Client: The target is a DUF1566 domain-containing protein from Burkholderiales.

Target sequence: MNQESAIEHVAPTTASIATATAVGATSRALPTFAPGFYPIAIGAAFAEGVYAGVVRGVNGAPDQHLLLIDGEVDGVIWDTACIWAESVGGSLPTRAEQAVLFGNLKDHFQRDWYWSSEQAGPSTAWDQYFLDGTQSSLTRSYEGRARAVRRLPI

Starting antibody Fv, with heavy (HC) and light (LC) chains each numbered sequentially: VH: EVQLVESGPALVKPTQTLTLTCSFSGFSLSTPGIGVSWIRQPPGKALEWLALIEATNGGDYITYSSSLKTRLTISKDTSKSQVVLTMTNMDPVDTATYYCARTDHGDRRPSNAFDLWGRGTLVTVSS VL: QPVLTQPPSASGTPGQRVTISCSGSSSNIGSNSVSWYQQVPGTAPKLLIYGKNKRASGVPDRFSGSKSATSASLAISGLQSEDEADYYCAARDGGSEIIYVFGGGTKLTVL

A model of the two together, with the target as the first chain:
Amino acid sequence: MNQESAIEHVAPTTASIATATAVGATSRALPTFAPGFYPIAIGAAFAEGVYAGVVRGVNGAPDQHLLLIDGEVDGVIWDTACIWAESVGGSLPTRAEQAVLFGNLKDHFQRDWYWSSEQAGPSTAWDQYFLDGTQSSLTRSYEGRARAVRRLPI
Amino acid sequence: EVQLVESGPALVKPTQTLTLTCSFSGFSLSTPGIGVSWIRQPPGKALEWLALIEATNGGDYITYSSSLKTRLTISKDTSKSQVVLTMTNMDPVDTATYYCARTDHGDRRPSNAFDLWGRGTLVTVSS
Amino acid sequence: QPVLTQPPSASGTPGQRVTISCSGSSSNIGSNSVSWYQQVPGTAPKLLIYGKNKRASGVPDRFSGSKSATSASLAISGLQSEDEADYYCAARDGGSEIIYVFGGGTKLTVL
Repeated sequence: MNQESAIEHVAPTTASIATATAVGATSRALPTFAPGFYPIAIGAAFAEGVYAGVVRGVNGAPDQHLLLIDGEVDGVIWDTACIWAESVGGSLPTRAEQAVLFGNLKDHFQRDWYWSSEQAGPSTAWDQYFLDGTQSSLTRSYEGRARAVRRLPI
Repeated sequence: EVQLVESGPALVKPTQTLTLTCSFSGFSLSTPGIGVSWIRQPPGKALEWLALIEATNGGDYITYSSSLKTRLTISKDTSKSQVVLTMTNMDPVDTATYYCARTDHGDRRPSNAFDLWGRGTLVTVSS
Repeated sequence: QPVLTQPPSASGTPGQRVTISCSGSSSNIGSNSVSWYQQVPGTAPKLLIYGKNKRASGVPDRFSGSKSATSASLAISGLQSEDEADYYCAARDGGSEIIYVFGGGTKLTVL
């Protein structure tokens, strides 16, 4: 079995495009064990990032593989963090994704506050404290750390 | 008003254990990301960070200077608004002014800095 | 042996611009914000600069900070006699625990 079959299994276009109608949650009537056998360990290098695991889709969206992109910035306001994350080929994580990152890749973060992609109000955005996983809202003009993520279809 | 005040003995003998108390007001050590550090300064010399205690959702987070870790214990009593530092086996080279300072890692500013300091207490270790 | 290296002294005349350097490594200044403290003799240190270049409350705008790679700098423009003090830099050091380190301090003399 070649790496190519595992790569095409995670290719972003087909699974993402098809999920609106083809499956329930991963359900092509699969048995109780995982379909296909491409083990991706949490923390392993994968697709130009560090594998963080699966994040469940919301509002009917498909589940996705979450990848933590290398590198971070420190001392940035929220708007700058968003722009920076796009400049490195990703985006800021959502709050749900930050929870997965805390649970699975906490040691890849400083024990500090990291911006999420989500605004909490007109002048505030959410961030997460990677010492204990606390999520809070903060004025967007305050400085914080940021890391970026990328998502791939299952 | 937000403040911190150090208290403890002015004089200790070599080998004795030093116990210092930081009494604070105007903030809480129950809010995740708020902490208190101890920092010392020998006369005429540089500042040296000693220890941190910080509130978390899962209890207290505590760290120590790596060179002094075996001699230090930091704790807090939230009901009394106090942080206590214990340092064992005191030596004349430990003579210093000891400060407590607030370390803010939460959503307050300034972040990752010692934004409030006590006035310090001089501890002399006799020779 | 402070972990961060500062010149032991600096001097200037009133009105001049003075800079104080702080040299570290990738594990401290290279990965973390630098804070700066002023200590007038006989008093506790006072926070001047934190974050990327934020001044603490009440600090005049003639104080500013910067960093590049593993070095940081405090600049004081329009030097005044009241600026005569000791100045310290500080940063977190390492990645797995919250640990702080200070510079050795710089005594600034206003001539």

Consultant: All structures and binding changes here are computed predictions, not laboratory measurements.

Client: The first step is LC Arg92→Pro and Gly94→Asp, in CDR-L3. Arg92 hydrogen-bonds to the target's Arg111 backbone and salt-bridges Asp112, though it lies near like-charged Arg145; Gly94 grazes Gln110. Does binding improve?

Consultant: No, predicted binding declines sharply, and no reliable pose emerges. Proline cannot replace arginine's bonds and may distort the loop, though either edit could be responsible.

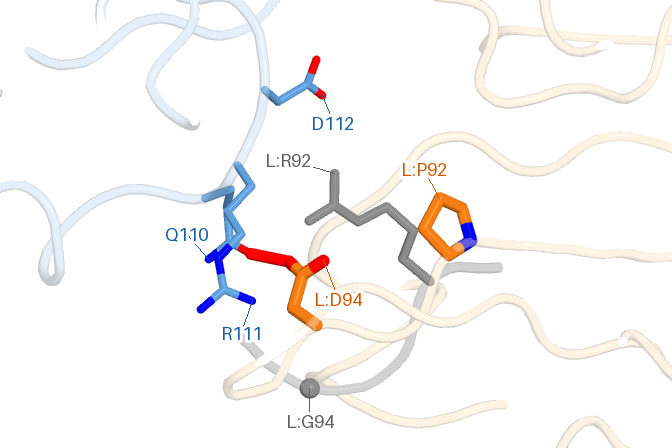
LC Arg92→Pro and Gly94→Asp near target Gln110, Arg111 and Asp112, with old side chains gray, new ones orange and target residues blue. Each close-up shows one of several predicted models, with close polar atoms joined by dashes; only those that persist from model to model count as bonds in the text.

Client: How does the binder compare with the start after LC Arg92→His, Gly95→Ser and Ile98→Leu? Alongside Arg92's bonds, Gly95 brushes target Phe109 and Gln110, and Ile98 rests against Arg111.

Consultant: It is predicted to bind far worse, with no dependable placement. Histidine may lack arginine's reach, and leucine's different branching may fit less well.

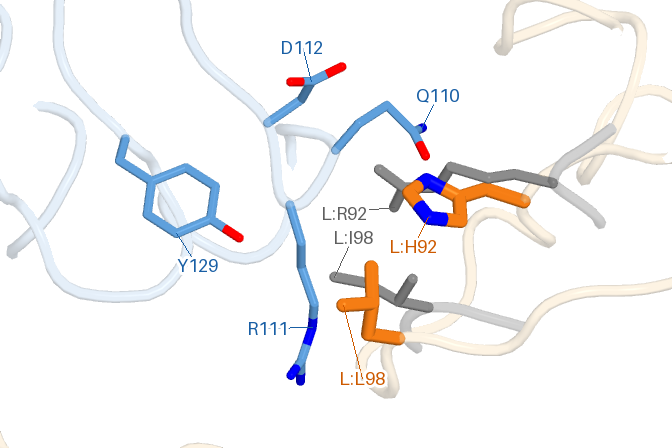
LC Arg92→His and Ile98→Leu near target Arg111 and Asp112.

Client: What happens to affinity with HC Tyr61→Arg and LC Lys54→His? Tyr61, in CDR-H2, lies against target Leu131; Lys54, in CDR-L2, against Glu143.

Consultant: Predicted affinity falls steeply, leaving the pose uncertain. Plausibly, the edits add charge beside a hydrophobic leucine and remove it beside an acid that favors it.

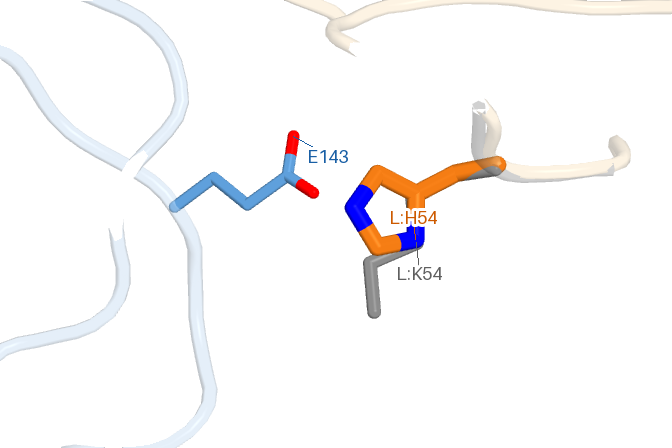
LC Lys54→His near target Glu143, overlaid on the earlier pose.

Client: Would HC Tyr61→Arg and His105→Gln with LC Arg92→Lys reinforce the interaction? Besides the Tyr61 and Arg92 contacts, this involves CDR-H3's His105, which touches target Tyr129 and bonds to Trp113 through its backbone.

Consultant: No, it is expected to be badly undermined, with no clear pose. Keeping a positive charge at LC 92 is not enough in this combination.

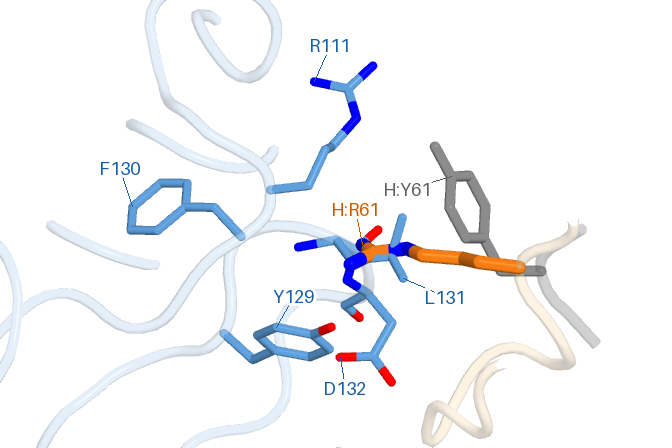
HC Tyr61→Arg near target Arg111 and Leu131, overlaid on the earlier pose.

Client: Would HC Pro32→Thr and Glu54→Gln be a step backward? Pro32, in CDR-H1, skims target Asp132 and Thr134; Glu54, in CDR-H2, leans on and hydrogen-bonds to Tyr129.

Consultant: No, a predicted step forward, and both edits carry into the best design so far. Thr32 nestles against target Tyr129 and Thr134 and hydrogen-bonds to Asp132. Gln54 keeps the Tyr129 bond without the packing, while LC Ser33 loses a backbone bond to target Asp74. Threonine's closer fit may help, as may shedding negative charge near Asp132.

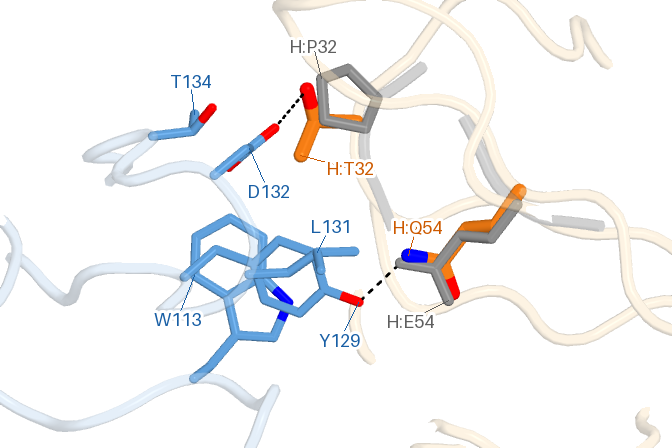
HC Pro32→Thr and Glu54→Gln near target Tyr129, Asp132 and Thr134.

Client: Do LC Asn32→Phe, Asn53→Arg and Gly95→Ile improve on that design? Asn32, in CDR-L1, hydrogen-bonds to target Arg145; Asn53 just reaches Glu143, and Gly95 grazes Gln110.

Consultant: No, computed binding declines greatly, without a trustworthy pose. Phenylalanine cannot make asparagine's hydrogen bond, and three larger residues may crowd the interface.

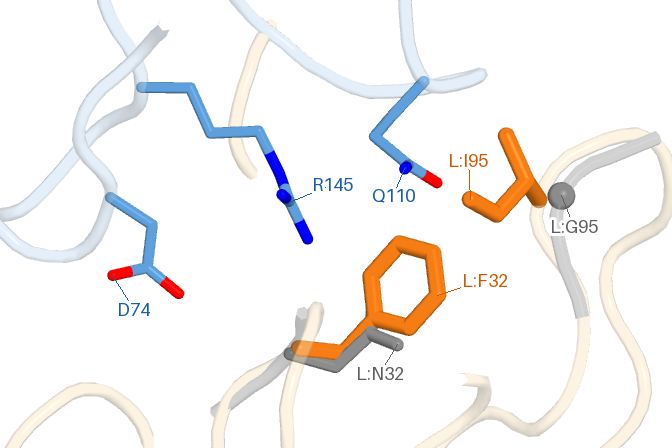
LC Asn32→Phe and Gly95→Ile near target Gln110 and Arg145, overlaid on the earlier pose.

Client: How does the binder fare after HC Tyr61→Asn with LC Lys54→Asp and Gly95→Thr? The old residues meet target Leu131, Glu143 and, faintly, Gln110, respectively.

Consultant: It is modelled as binding much worse, with its position unresolved. Asparagine probably covers leucine poorly, and aspartate may repel Glu143.

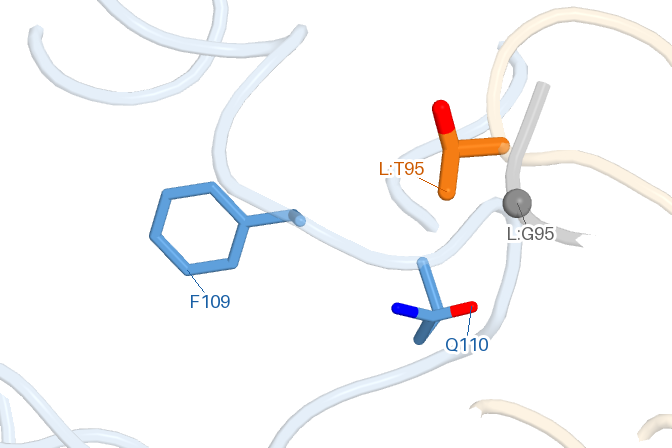
LC Gly95→Thr near target Phe109 and Gln110.

Client: What do HC Gly33→Gln, Tyr61→Thr and Ser111→Gly do to affinity? Gly33 brushes target Tyr129, Tyr61 covers Leu131, and Ser111 touches and hydrogen-bonds to Tyr142.

Consultant: Expected affinity drops heavily, and no convincing pose remains. Losing both the aromatic ring and serine's hydroxyl could weaken two separate contacts.

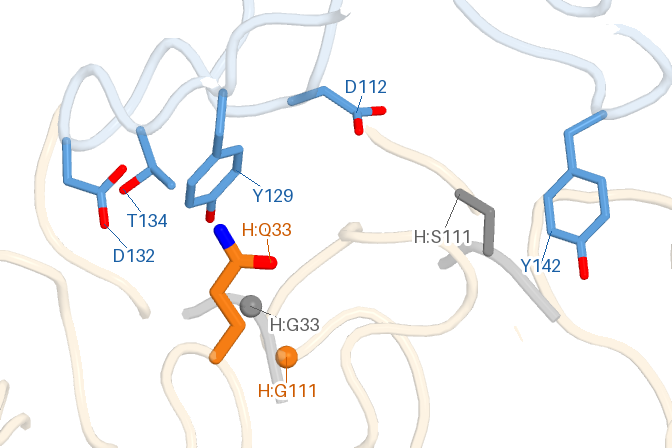
HC Gly33→Gln and Ser111→Gly near target Tyr129 and Tyr142.

Client: Are LC Arg92→Gly and Ser96→Glu likely to strengthen the interaction? Arg92 holds target Arg111 and Asp112, and Ser96's backbone bonds to Arg111.

Consultant: No, it is predicted to weaken severely, with no reliable pose. Glycine removes the side chain making those bonds, and glutamate may be unwelcome near Asp112.

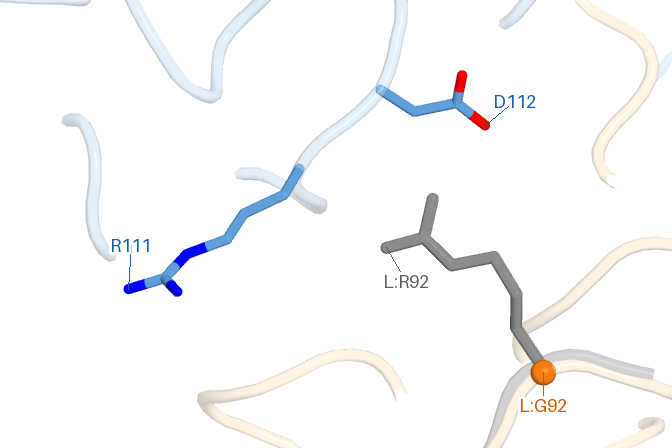
LC Arg92→Gly near target Arg111 and Asp112, overlaid on the earlier pose.

Client: Would HC Thr32→Pro and Gln54→Asp be a setback? Thr32 contacts target Tyr129, Asp132 and Thr134; Gln54 bonds to Tyr129.

Consultant: Yes, modelled binding worsens greatly and the pose becomes uncertain. Only Asp54 separates this variant from the start, which has a defined pose, so aspartate may be too short to reach Tyr129.

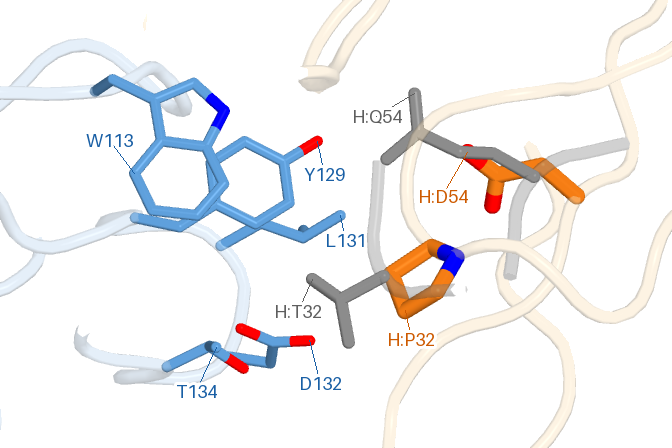
HC Thr32→Pro and Gln54→Asp near target Tyr129, Asp132 and Thr134.

Client: Does binding improve with HC Gly33→His plus LC Ser33→Gly and Asn53→Asp? The old residues only graze target Tyr129, Asp74 and Glu143, respectively.

Consultant: No, predicted binding declines. None of the new residues holds a lasting contact. HC Thr32 loses its bond to target Asp132 and its packing against Thr134, and LC Arg92 loses its salt bridge, suggesting that peripheral edits can shift the wider interface.

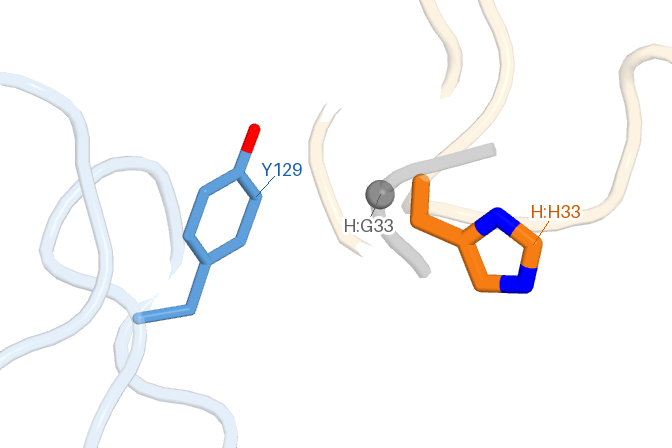
HC Gly33→His near target Tyr129.

Client: How does the binder compare following HC Thr32→Glu with LC Ser96→Arg and Ile98→Tyr? Thr32 sits against target Tyr129 and Thr134 and bonds to Asp132; the other two engage Arg111.

Consultant: It is expected to bind far worse, with no settled placement. Like charges may be at fault: glutamate near Asp132, and arginine near Arg111.

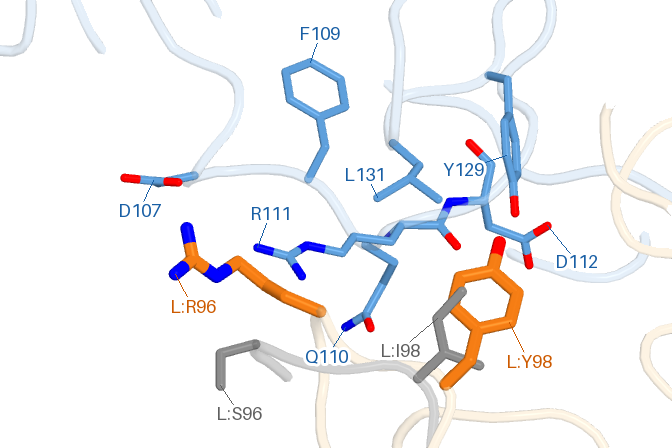
LC Ser96→Arg and Ile98→Tyr near target Gln110 and Arg111, overlaid on the earlier pose.

Client: What happens to affinity with HC Thr32→Lys and Arg108→Val plus LC Asn53→Tyr? Thr32 has those same contacts, Arg108 skims target Leu138 and Tyr142, and Asn53 skims Glu143.

Consultant: Computed affinity falls. Lys32 lies against target Trp113 and Thr134 without bonding to Asp132, Val108 only brushes Leu138, and Tyr53 finds no stable partner. Losing threonine's compact fit may contribute.

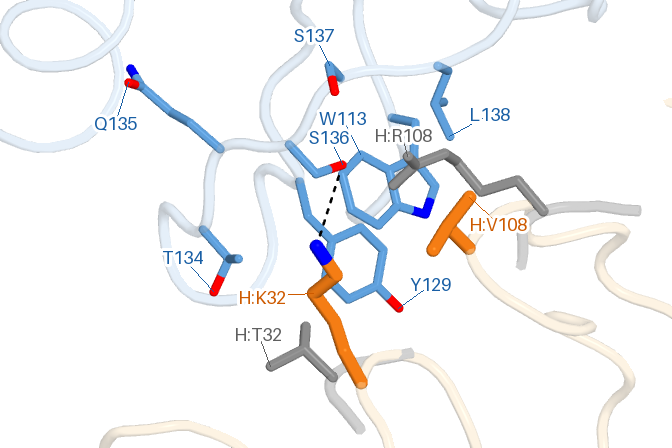
HC Thr32→Lys and Arg108→Val near target Trp113, Thr134 and Leu138.

Client: Might HC Gln54→Arg and Asn112→Thr with LC Lys54→Tyr reinforce the interaction? The HC residues hydrogen-bond to target Tyr129 and Asp112, respectively, and Lys54 rests on Glu143.

Consultant: No, the prediction is a much weaker interaction with no clear pose. Arginine may be too long, and threonine too short, to preserve those bonds.

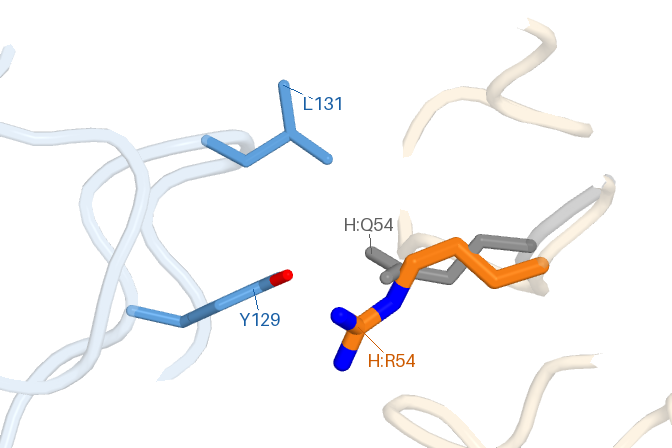
HC Gln54→Arg near target Tyr129 and Leu131, overlaid on the earlier pose.

Client: Would LC Asn32→His, Gly95→Lys and Ser96→Thr be a step backward? Asn32 bonds to target Arg145, Gly95 grazes Gln110, and Ser96's backbone bonds to Arg111.

Consultant: No, a predicted step forward, and all three join the best design so far. His32 keeps the Arg145 bond and adds packing and a hydrogen bond with Gln110. Lys95 lies along target His108, Phe109 and Gln110. This broader coverage apparently outweighs two losses: Thr96 only brushes Arg111, and LC Arg92 gives up its salt bridge.

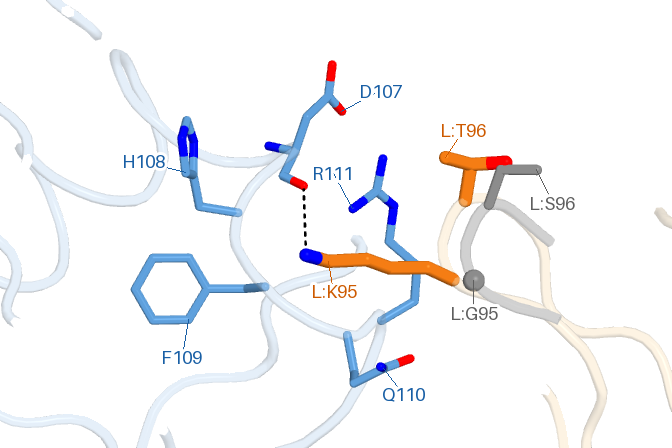
LC Gly95→Lys and Ser96→Thr near target His108, Phe109, Gln110 and Arg111.

Client: Does HC Ala55→Ser with LC His32→Asn and Lys54→Tyr improve on that? Ala55 has no regular contact, His32 bonds to target Gln110 and Arg145, and Lys54 meets Glu143.

Consultant: No, modelled binding declines. Ser55 makes no lasting contact, Tyr54 still meets Glu143, and Asn32 keeps only the Arg145 bond. LC Thr96 gains a backbone bond to target Arg111, but LC Arg92 approaches like-charged Arg145. That repulsion and the lost Gln110 contact are plausible causes.

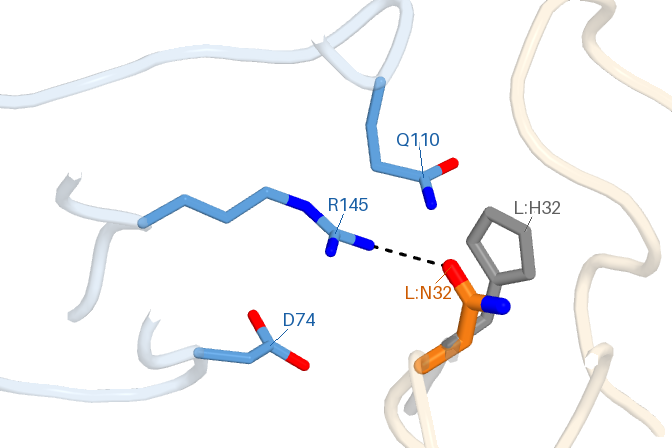
LC His32→Asn near target Asp74, Gln110 and Arg145.

Client: How does the binder compare after HC Asp107→Asn with LC Lys95→Asn and Thr96→Ser? Asp107 grazes target Tyr142, Lys95 spans His108 to Gln110, and Thr96 brushes Arg111.

Consultant: It is predicted to bind comparably, so these edits are not kept. Asn107 skims target Leu138 and Tyr142. Asn95 touches only Gln110, hydrogen-bonding to it, while LC His32 loses its own bond there. Target Arg111 gains hydrogen bonds with LC Ser96's backbone and HC Tyr61, plus a salt bridge with LC Glu97, and LC Arg92 again bridges to target Asp112. Gains and losses seem to cancel.

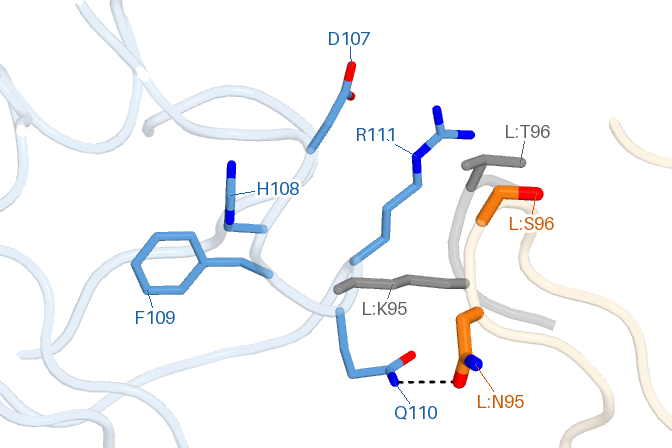
LC Lys95→Asn and Thr96→Ser near target His108, Gln110 and Arg111.

Client: Which design is best overall?

Consultant: The one carrying HC Pro32→Thr and Glu54→Gln with LC Asn32→His, Gly95→Lys and Ser96→Thr. It is predicted to bind far better than the start, with moderate confidence in its interface.

Its sequence: VH: EVQLVESGPALVKPTQTLTLTCSFSGFSLSTTGIGVSWIRQPPGKALEWLALIQATNGGDYITYSSSLKTRLTISKDTSKSQVVLTMTNMDPVDTATYYCARTDHGDRRPSNAFDLWGRGTLVTVSS VL: QPVLTQPPSASGTPGQRVTISCSGSSSNIGSHSVSWYQQVPGTAPKLLIYGKNKRASGVPDRFSGSKSATSASLAISGLQSEDEADYYCAARDGKTEIIYVFGGGTKLTVL

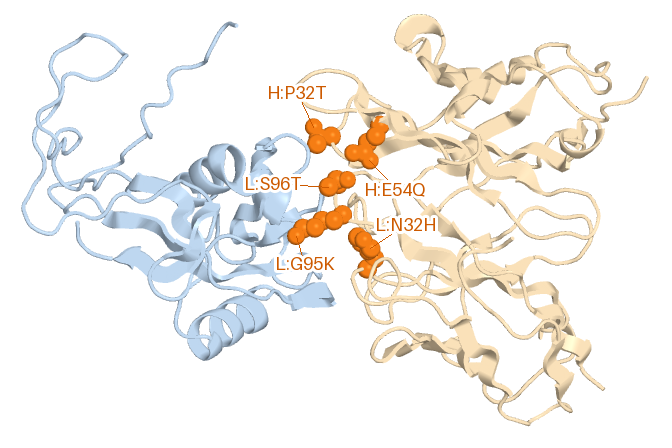
The whole final complex, with the target pale blue, the binder pale orange and side chains that differ from the start as orange spheres.

Client: What does this target want from a binder?

Consultant: Around target Tyr129 to Thr134, the predictions favor uncharged HC residues: compact threonine at 32, glutamine at 54 bonding to Tyr129, Thr56 and Asn57 against Asp132, and aromatic Tyr61 over Leu131. HC Arg109, never edited, lies against target Trp113 and Leu138 and salt-bridges Asp127.

On the LC, they favor histidine at 32 linking target Gln110 and Arg145, lysine or perhaps asparagine at 95 against Gln110, Lys54 beside Glu143, and Arg92 and Ile98 holding Arg111. Arg92's bond to the target backbone seems to matter more than its salt bridge, which the best design lacks.

The predictions argue against replacing LC Arg92 or HC Tyr61, shortening HC 54 to aspartate, putting a charge at HC 32, or bringing like charges together. Because the edits come in groups, most of these preferences for single positions remain inferences.